# Fitting a nanobody to a DUF4440 domain

A proline sat in one of the target's strands, its ring within reach of four residues from a single nanobody loop. With no backbone NH to donate a hydrogen bond, proline mainly offers a small nonpolar surface to lean on. This one belonged to a DUF4440 domain-containing protein from Roseobacteraceae, and the binder was a 114-residue nanobody (VHH).

Target sequence: MRVFALLLALVFPLTAQAQTNDTSNPIIARMAALVDAYNAQDLQAIGAIYHPEAALFAPGEAAILGREAIMQHYADAIAAGATEVQFRTFDIRPSEIMAVEIGETVVQVSGTGVVTRYMHVWEVDGDQILLTRDMYHVLGTQ

Starting nanobody: DVQLQESGGGLVQAGGSLRLSCAASGSDLRNAVVGWWRQAPGKEREFVARILLGEARKLADSVKGRFTISIDSAENTLALQMNRLKPEDTAVYYCFALSSGSYWGQGTQVTVSS

Predicted starting complex, target first:
Amino acid sequence: MRVFALLLALVFPLTAQAQTNDTSNPIIARMAALVDAYNAQDLQAIGAIYHPEAALFAPGEAAILGREAIMQHYADAIAAGATEVQFRTFDIRPSEIMAVEIGETVVQVSGTGVVTRYMHVWEVDGDQILLTRDMYHVLGTQ
Amino acid sequence: DVQLQESGGGLVQAGGSLRLSCAASGSDLRNAVVGWWRQAPGKEREFVARILLGEARKLADSVKGRFTISIDSAENTLALQMNRLKPEDTAVYYCFALSSGSYWGQGTQVTVSS
Repeated sequence: MRVFALLLALVFPLTAQAQTNDTSNPIIARMAALVDAYNAQDLQAIGAIYHPEAALFAPGEAAILGREAIMQHYADAIAAGATEVQFRTFDIRPSEIMAVEIGETVVQVSGTGVVTRYMHVWEVDGDQILLTRDMYHVLGTQ
Repeated sequence: DVQLQESGGGLVQAGGSLRLSCAASGSDLRNAVVGWWRQAPGKEREFVARILLGEARKLADSVKGRFTISIDSAENTLALQMNRLKPEDTAVYYCFALSSGSYWGQGTQVTVSS
């Protein structure tokens, strides 16, 4: 039950916390672009966030390898009713060629908010920032 | 809106040094990807160096050991110290920043004479 108490502290009430993500941070801006693309159901924009050789590790599923398979995964999720996504980034750890981002989402699935925690590995190459590894798990519902 | 202004370019003899500066407004350079690209006549723009979120540095192989990149947080300026310059370093040097979007300076000319 302590995990759920921590999760409740991370829930984003719209009126009390008008904007907690600092999109002037380029990693947060890229995550915001992914969430915006998802909420617009724009599969091409979703795909453009990912590195061509990216891997997505969804709960209970085999690894989803490559941009095209990841786009299909998002298409399937949208078709299954996983529509509205909100996020909050908690931590970013940069390195010479990559940055690790940790955060949480709330995804609306047929009227139920599903809370996930994710770990993203962003590849920073020149002026491009692409998501190369995406792993998440479900924390609960709300 | 982010604004970037380069300075410090000029003419220098091979083996000499120059220090480029990039003054930034509208963005905290410690909360961005900031760096330098260069473009020689007739060539594509190429990566030189950058700092990720004020911490992680990367330099192009062609400049490692000769160039140093740094941020002055108090002045919100990005610097490129260029030592042991070669004629091949002759180019227009552009400051860039990635934050909510991509931002570029207007460039400063560096000319290295043999």

All structures and binding effects described here were computed, not measured. Residues are numbered sequentially along each chain, without an antibody numbering scheme.

The proline was the target's Pro94, met by the binder's CDR2. Elsewhere, CDR1 reached the target's loop from Asp22 to Asn25, just ahead of a helix bearing Pro26, while CDR3 lay against its Asp127 and Ile129. Each mutant was built on the best design so far, called the baseline, and compared with it.

## V33L and S99V

The binder's Val33, in CDR1, grazed the target's Pro26, Val124 and Ile129. Its Ser99, in CDR3, brushed the target's Ser24, Pro26 and Ala29. Predicted affinity fell when they became leucine and valine, and the pair was dropped.

No reliable binding arrangement emerged. Both mutations added nonpolar bulk and one removed a hydroxyl, but their effects could not be separated.

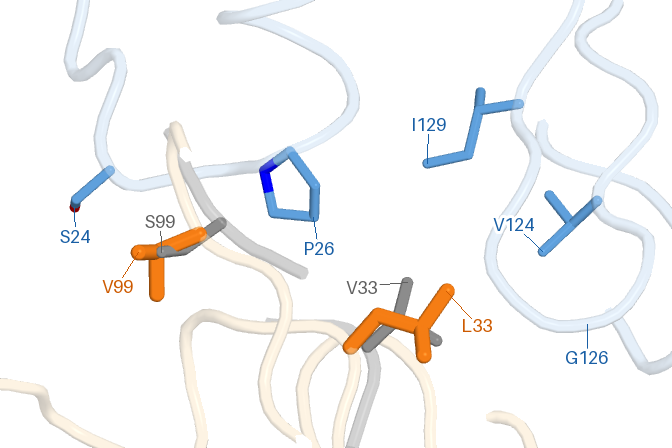
V33L and S99V near the target's Ser24, Pro26, Val124 and Ile129, with old side chains in gray, new ones in orange and target residues in blue. The close-ups each come from a single predicted structure, whose polar contacts are dashed; the text follows the consensus of the predictions, so the two can differ.

## L98A

Leu98 in the binder's CDR3 rested against the target's Asp127 and Ile129. Trimming it to alanine was expected to hurt, so leucine stayed.

The model could not place this mutant with confidence. A methyl group probably fell short of the greasy Ile129 side chain that leucine had reached.

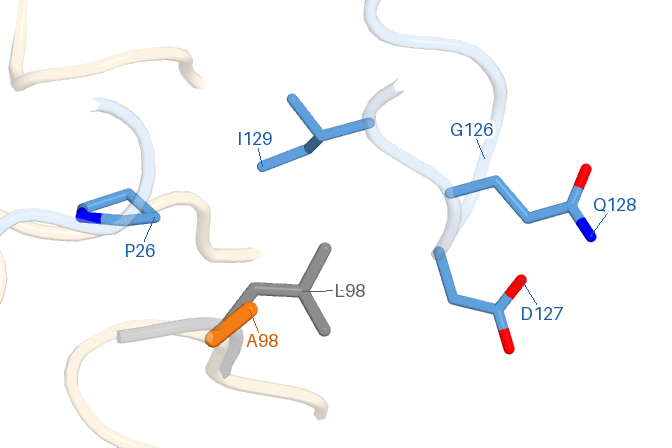
L98A, overlaid on the baseline's pose, near the target's Asp127, Gln128 and Ile129.

## A32P and L52I

The binder's Ala32, in CDR1, lightly touched the target's Pro26, while Leu52 in CDR2 lay against its Pro94 and Val124. With proline and isoleucine in their places, predicted affinity fell, and neither was kept.

The docking was uncertain. Proline restricts the backbone and isoleucine branches closer to it than leucine does, so either could have disturbed the fit.

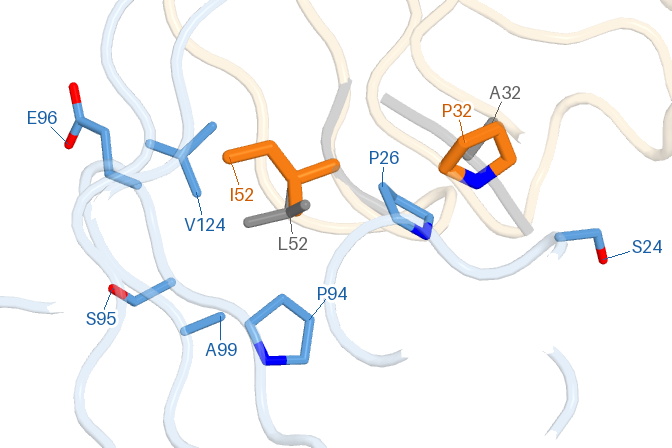
A32P and L52I, overlaid on the baseline's pose, with the target's Ser24, Pro26, Pro94 and Val124.

## E55S

Glu55 in the binder's CDR2 leaned on the target's Pro94. Swapping it for serine was expected to help, and this mutant became the baseline.

Ser55 only skimmed the proline, and the binder's Ala56 shifted its packing from Pro94 to the target's Glu96. The binder's Arg50 gained contact with the target's Val124, and its Leu98 with Gln128. A smaller, neutral side chain may have let the nanobody settle more closely onto this acidic surface.

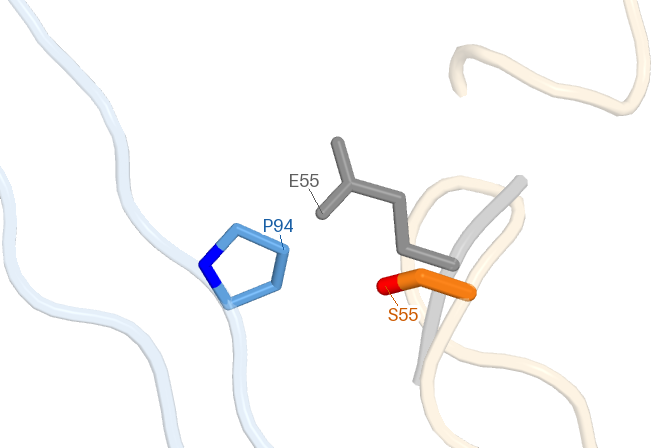
E55S beside the target's Pro94.

## R50K

Arg50, in the binder's CDR2, hydrogen-bonded to the backbone of the target's Glu96 and pressed against its Val124. Lysine preserved the positive charge. Predicted affinity fell sharply, and arginine was retained.

The mutant had no dependable pose. Charge alone seemed insufficient, perhaps because arginine's longer reach and flat guanidinium group let it bond and pack at once.

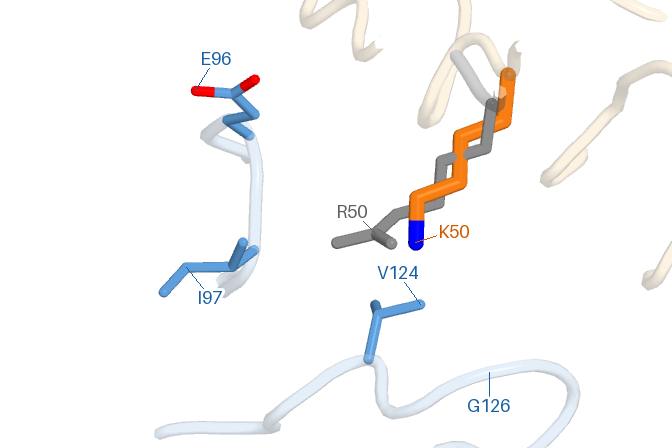
R50K near the target's Glu96, Ile97 and Val124.

## N31I

Asn31 in the binder's CDR1 formed hydrogen bonds with the target's Asp22, Ser24 and Asn25, also packing against the last. Isoleucine here was expected to hurt badly and was rejected.

No convincing complex was predicted. A hydrocarbon side chain cannot make hydrogen bonds, which probably left it poorly matched to this polar loop.

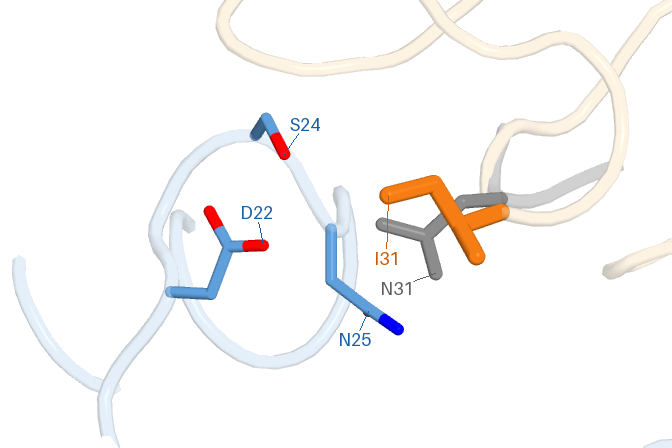
N31I at the target's Asp22, Ser24 and Asn25.

## N31D

The binder's Asn31, with those same three partners, next became aspartate, which has nearly the same shape. Predicted affinity dropped steeply, leaving the baseline unchanged.

Again the placement was unreliable. Aspartate lacks the amide's hydrogen bond donor and would bring a negative charge near the target's Asp22, both plausible costs.

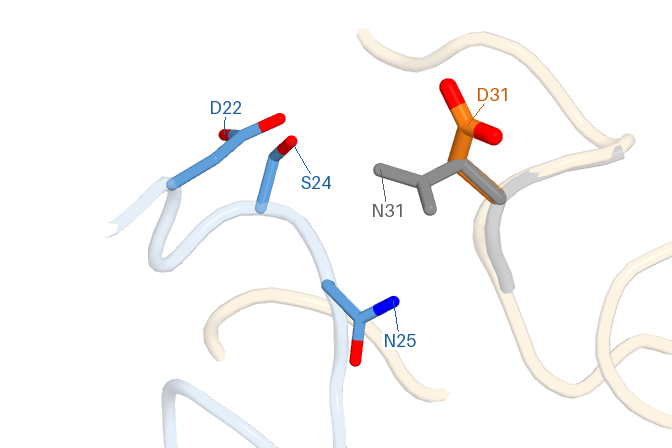
N31D with the target's Asp22, Ser24 and Asn25.

## S55W

The binder's Ser55 made only glancing contact with the target's Pro94. Replacing it with tryptophan was expected to hurt a great deal, so serine remained.

The prediction settled on no clear pose. Aromatic rings often stack well on proline, but this one may have been too large. Together with E55S, the result suggested that the position suited a small residue.

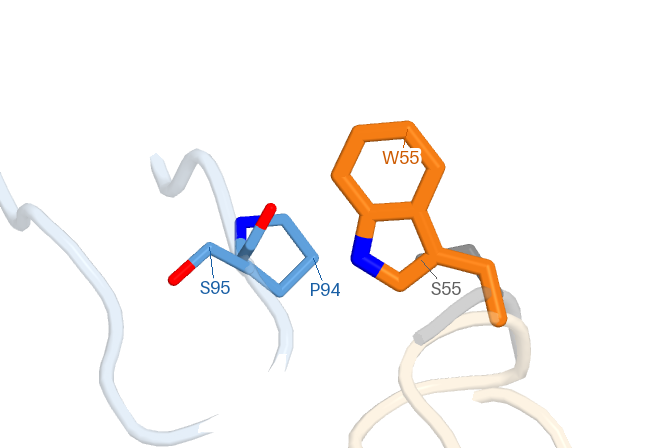
S55W next to the target's Pro94 and Ser95.

## N31T and R50P

This mutant put threonine in place of the binder's Asn31, bonded to the target's Asp22, Ser24 and Asn25, and proline in place of Arg50, which contacted the target's Glu96 and Val124. Predicted affinity fell a long way, and both were discarded.

There was no trustworthy structure to inspect. Two hydrogen-bonding side chains had changed at once, and proline might also have strained the backbone, so neither mutation could be singled out.

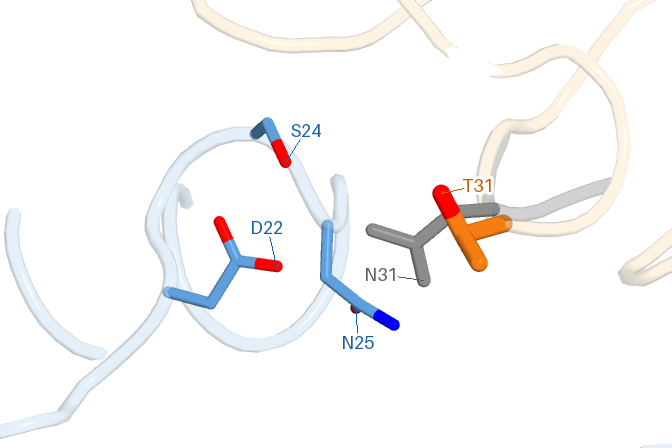
N31T from the double mutant, overlaid on the baseline's pose, near the target's Asp22, Ser24 and Asn25.

## A32N

The binder's Ala32 just reached the target's Pro26. With asparagine there, predicted affinity rose, and the mutation joined E55S in the baseline.

Asn32 formed a hydrogen bond to the backbone of the target's Ser24, and the binder's Ser99 gained one too. Loops often leave backbone groups available for bonding, and the amide probably exploited one that alanine's methyl could not.

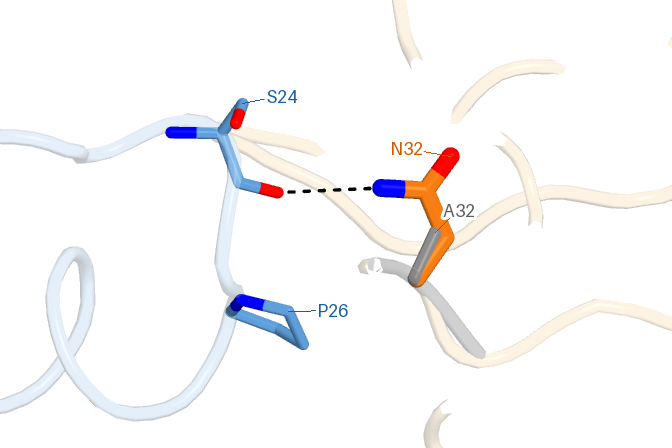
A32N near the target's Ser24 and Pro26.

## S102A

In this baseline, Ser102 of the binder's CDR3 hydrogen-bonded to the backbone of the target's Asp127. Alanine, which lacks only the hydroxyl, was expected to hurt severely and was not adopted.

The nanobody could no longer be positioned confidently. The hydroxyl may have secured CDR3 to the target or helped shape the loop itself.

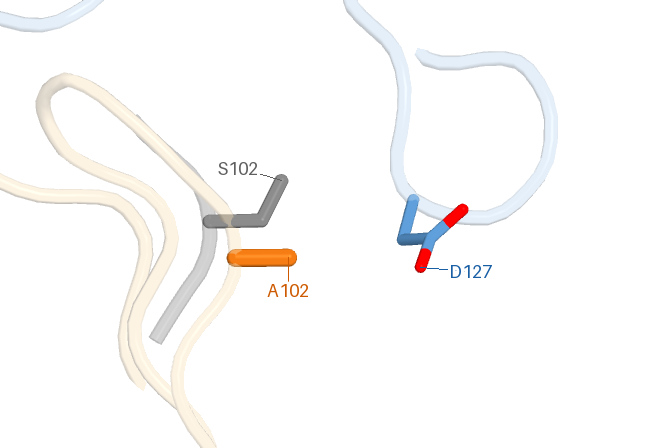
S102A beside the target's Asp127.

## N31T

Threonine now replaced the binder's Asn31 alone, at its bonds to the target's Asp22, Ser24 and Asn25. Predicted affinity fell, so asparagine stayed.

Thr31 merely brushed the target's Ser24, Asn25 and Pro26, and the binder's Asn32 lost its bond to Ser24. The shorter, branched side chain apparently could not reproduce the amide's geometry, and its neighbor suffered too.

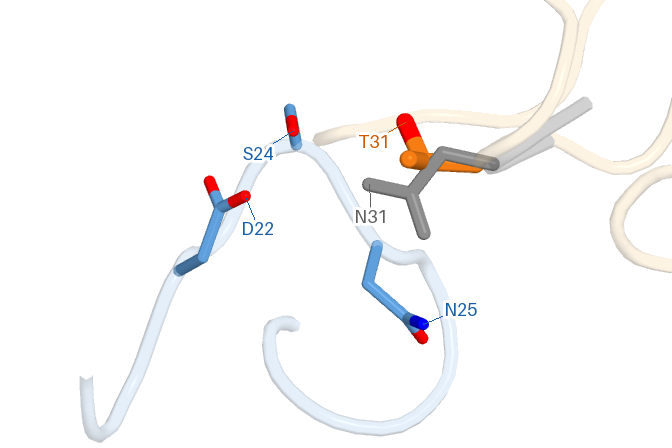
N31T facing the target's Asp22, Ser24 and Asn25.

## R57K

Arg57 in the binder's CDR2 had only a faint contact with the target's Glu96. Lysine left predicted affinity essentially unchanged, and the baseline stood.

Lys57 touched Glu96 just as lightly. The binder's Ala56 traded contact with the target's Glu96 for Pro94, and its Leu52 lost packing against the target's Met98. Unlike Arg50, this arginine was peripheral, which likely explained the tolerance.

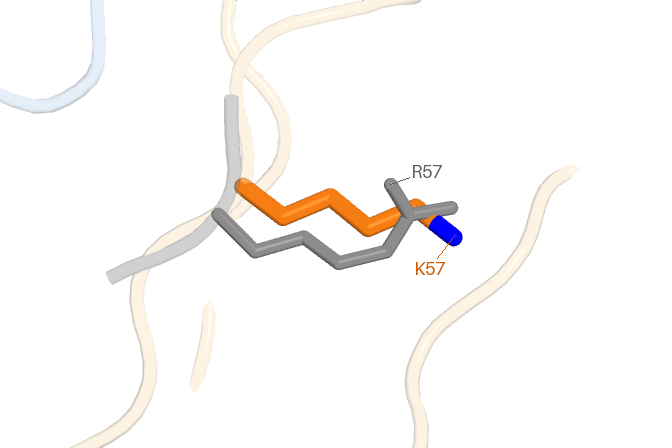
R57K, with no target residue close enough to be drawn.

## N31H

Histidine, whose ring can donate and accept hydrogen bonds, took the place of the binder's Asn31 opposite the target's Asp22, Ser24 and Asn25. It was expected to hurt and was set aside.

His31 grazed those three residues and Pro26 without bonding to them. Polarity was apparently not enough, perhaps because the ring held its nitrogens in unsuitable positions.

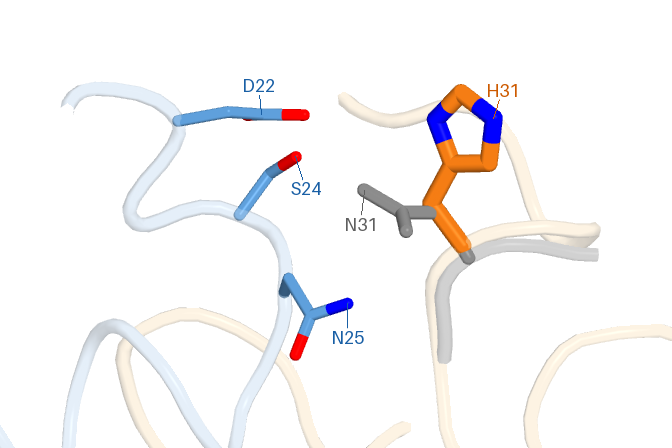
N31H alongside the target's Asp22, Ser24 and Asn25.

## L29I and V33I

Two of the binder's CDR1 residues became isoleucine: Leu29, which had no persistent target contact, and Val33, by now resting on the target's Val124. Predicted affinity rose, and the pair entered the baseline.

Ile29 stayed out of steady contact, while Ile33 packed against the target's Pro26. Surprisingly, the binder's Asn31 lost all three hydrogen bonds. Better nonpolar packing or a reshaped CDR1 may have compensated, but the contacts did not fully explain the gain, and neither mutation was tested alone.

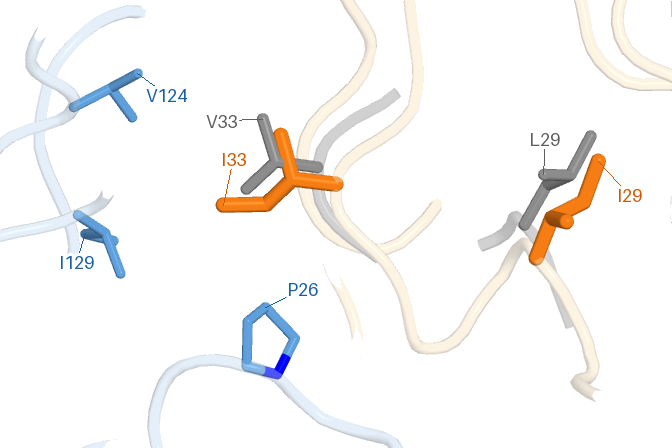
V33I and L29I, with the target's Pro26, Val124 and Ile129.

## The resulting nanobody

That mutant was the best overall, carrying L29I, A32N, V33I and E55S. Its interface was confidently modelled, and its predicted affinity was far above that of the starting design.

Final sequence: DVQLQESGGGLVQAGGSLRLSCAASGSDIRNNIVGWWRQAPGKEREFVARILLGSARKLADSVKGRFTISIDSAENTLALQMNRLKPEDTAVYYCFALSSGSYWGQGTQVTVSS

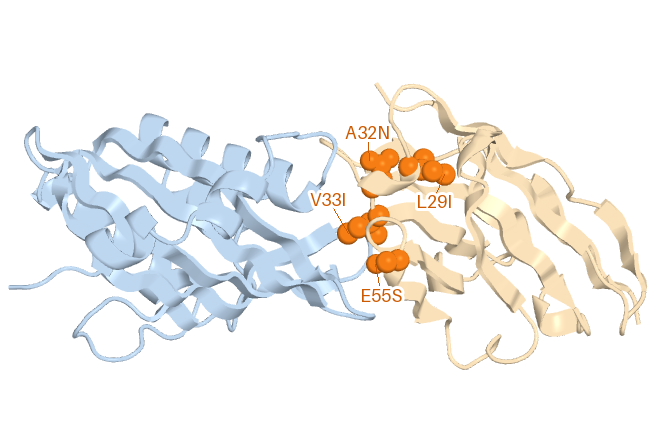
The whole final complex, with the target in pale blue, the binder in pale orange and side chains that differ from the start as orange spheres.

## What this target wants

The predictions favored nonpolar packing bordered by hydrogen bonds to the target's backbone. The binder's Ile33, Leu53 and Leu98 covered the target's Pro26, with Leu98 also reaching Gln128 and Ile129. Its Leu52 and Leu53 met the target's Pro94. Its aromatic Trp37, Phe96 and Trp104 lay against the target's Asp127, though none was varied.

Among the binder's polar positions, the models preferred arginine at 50 to bond with the target's Glu96 backbone, and asparagine at 32 to join Ser99 in bonding to the target's Ser24 backbone. Asn31 and Ser102 outperformed every replacement tried, although neither showed a steady hydrogen bond to the target in the final model. Small, neutral serine suited position 55, while 57 accepted either arginine or lysine.

The predictions argued against bulk or negative charge at binder position 55, shortening Leu98, removing the Ser102 hydroxyl, and assuming that a close chemical relative could stand in for Asn31 or Arg50.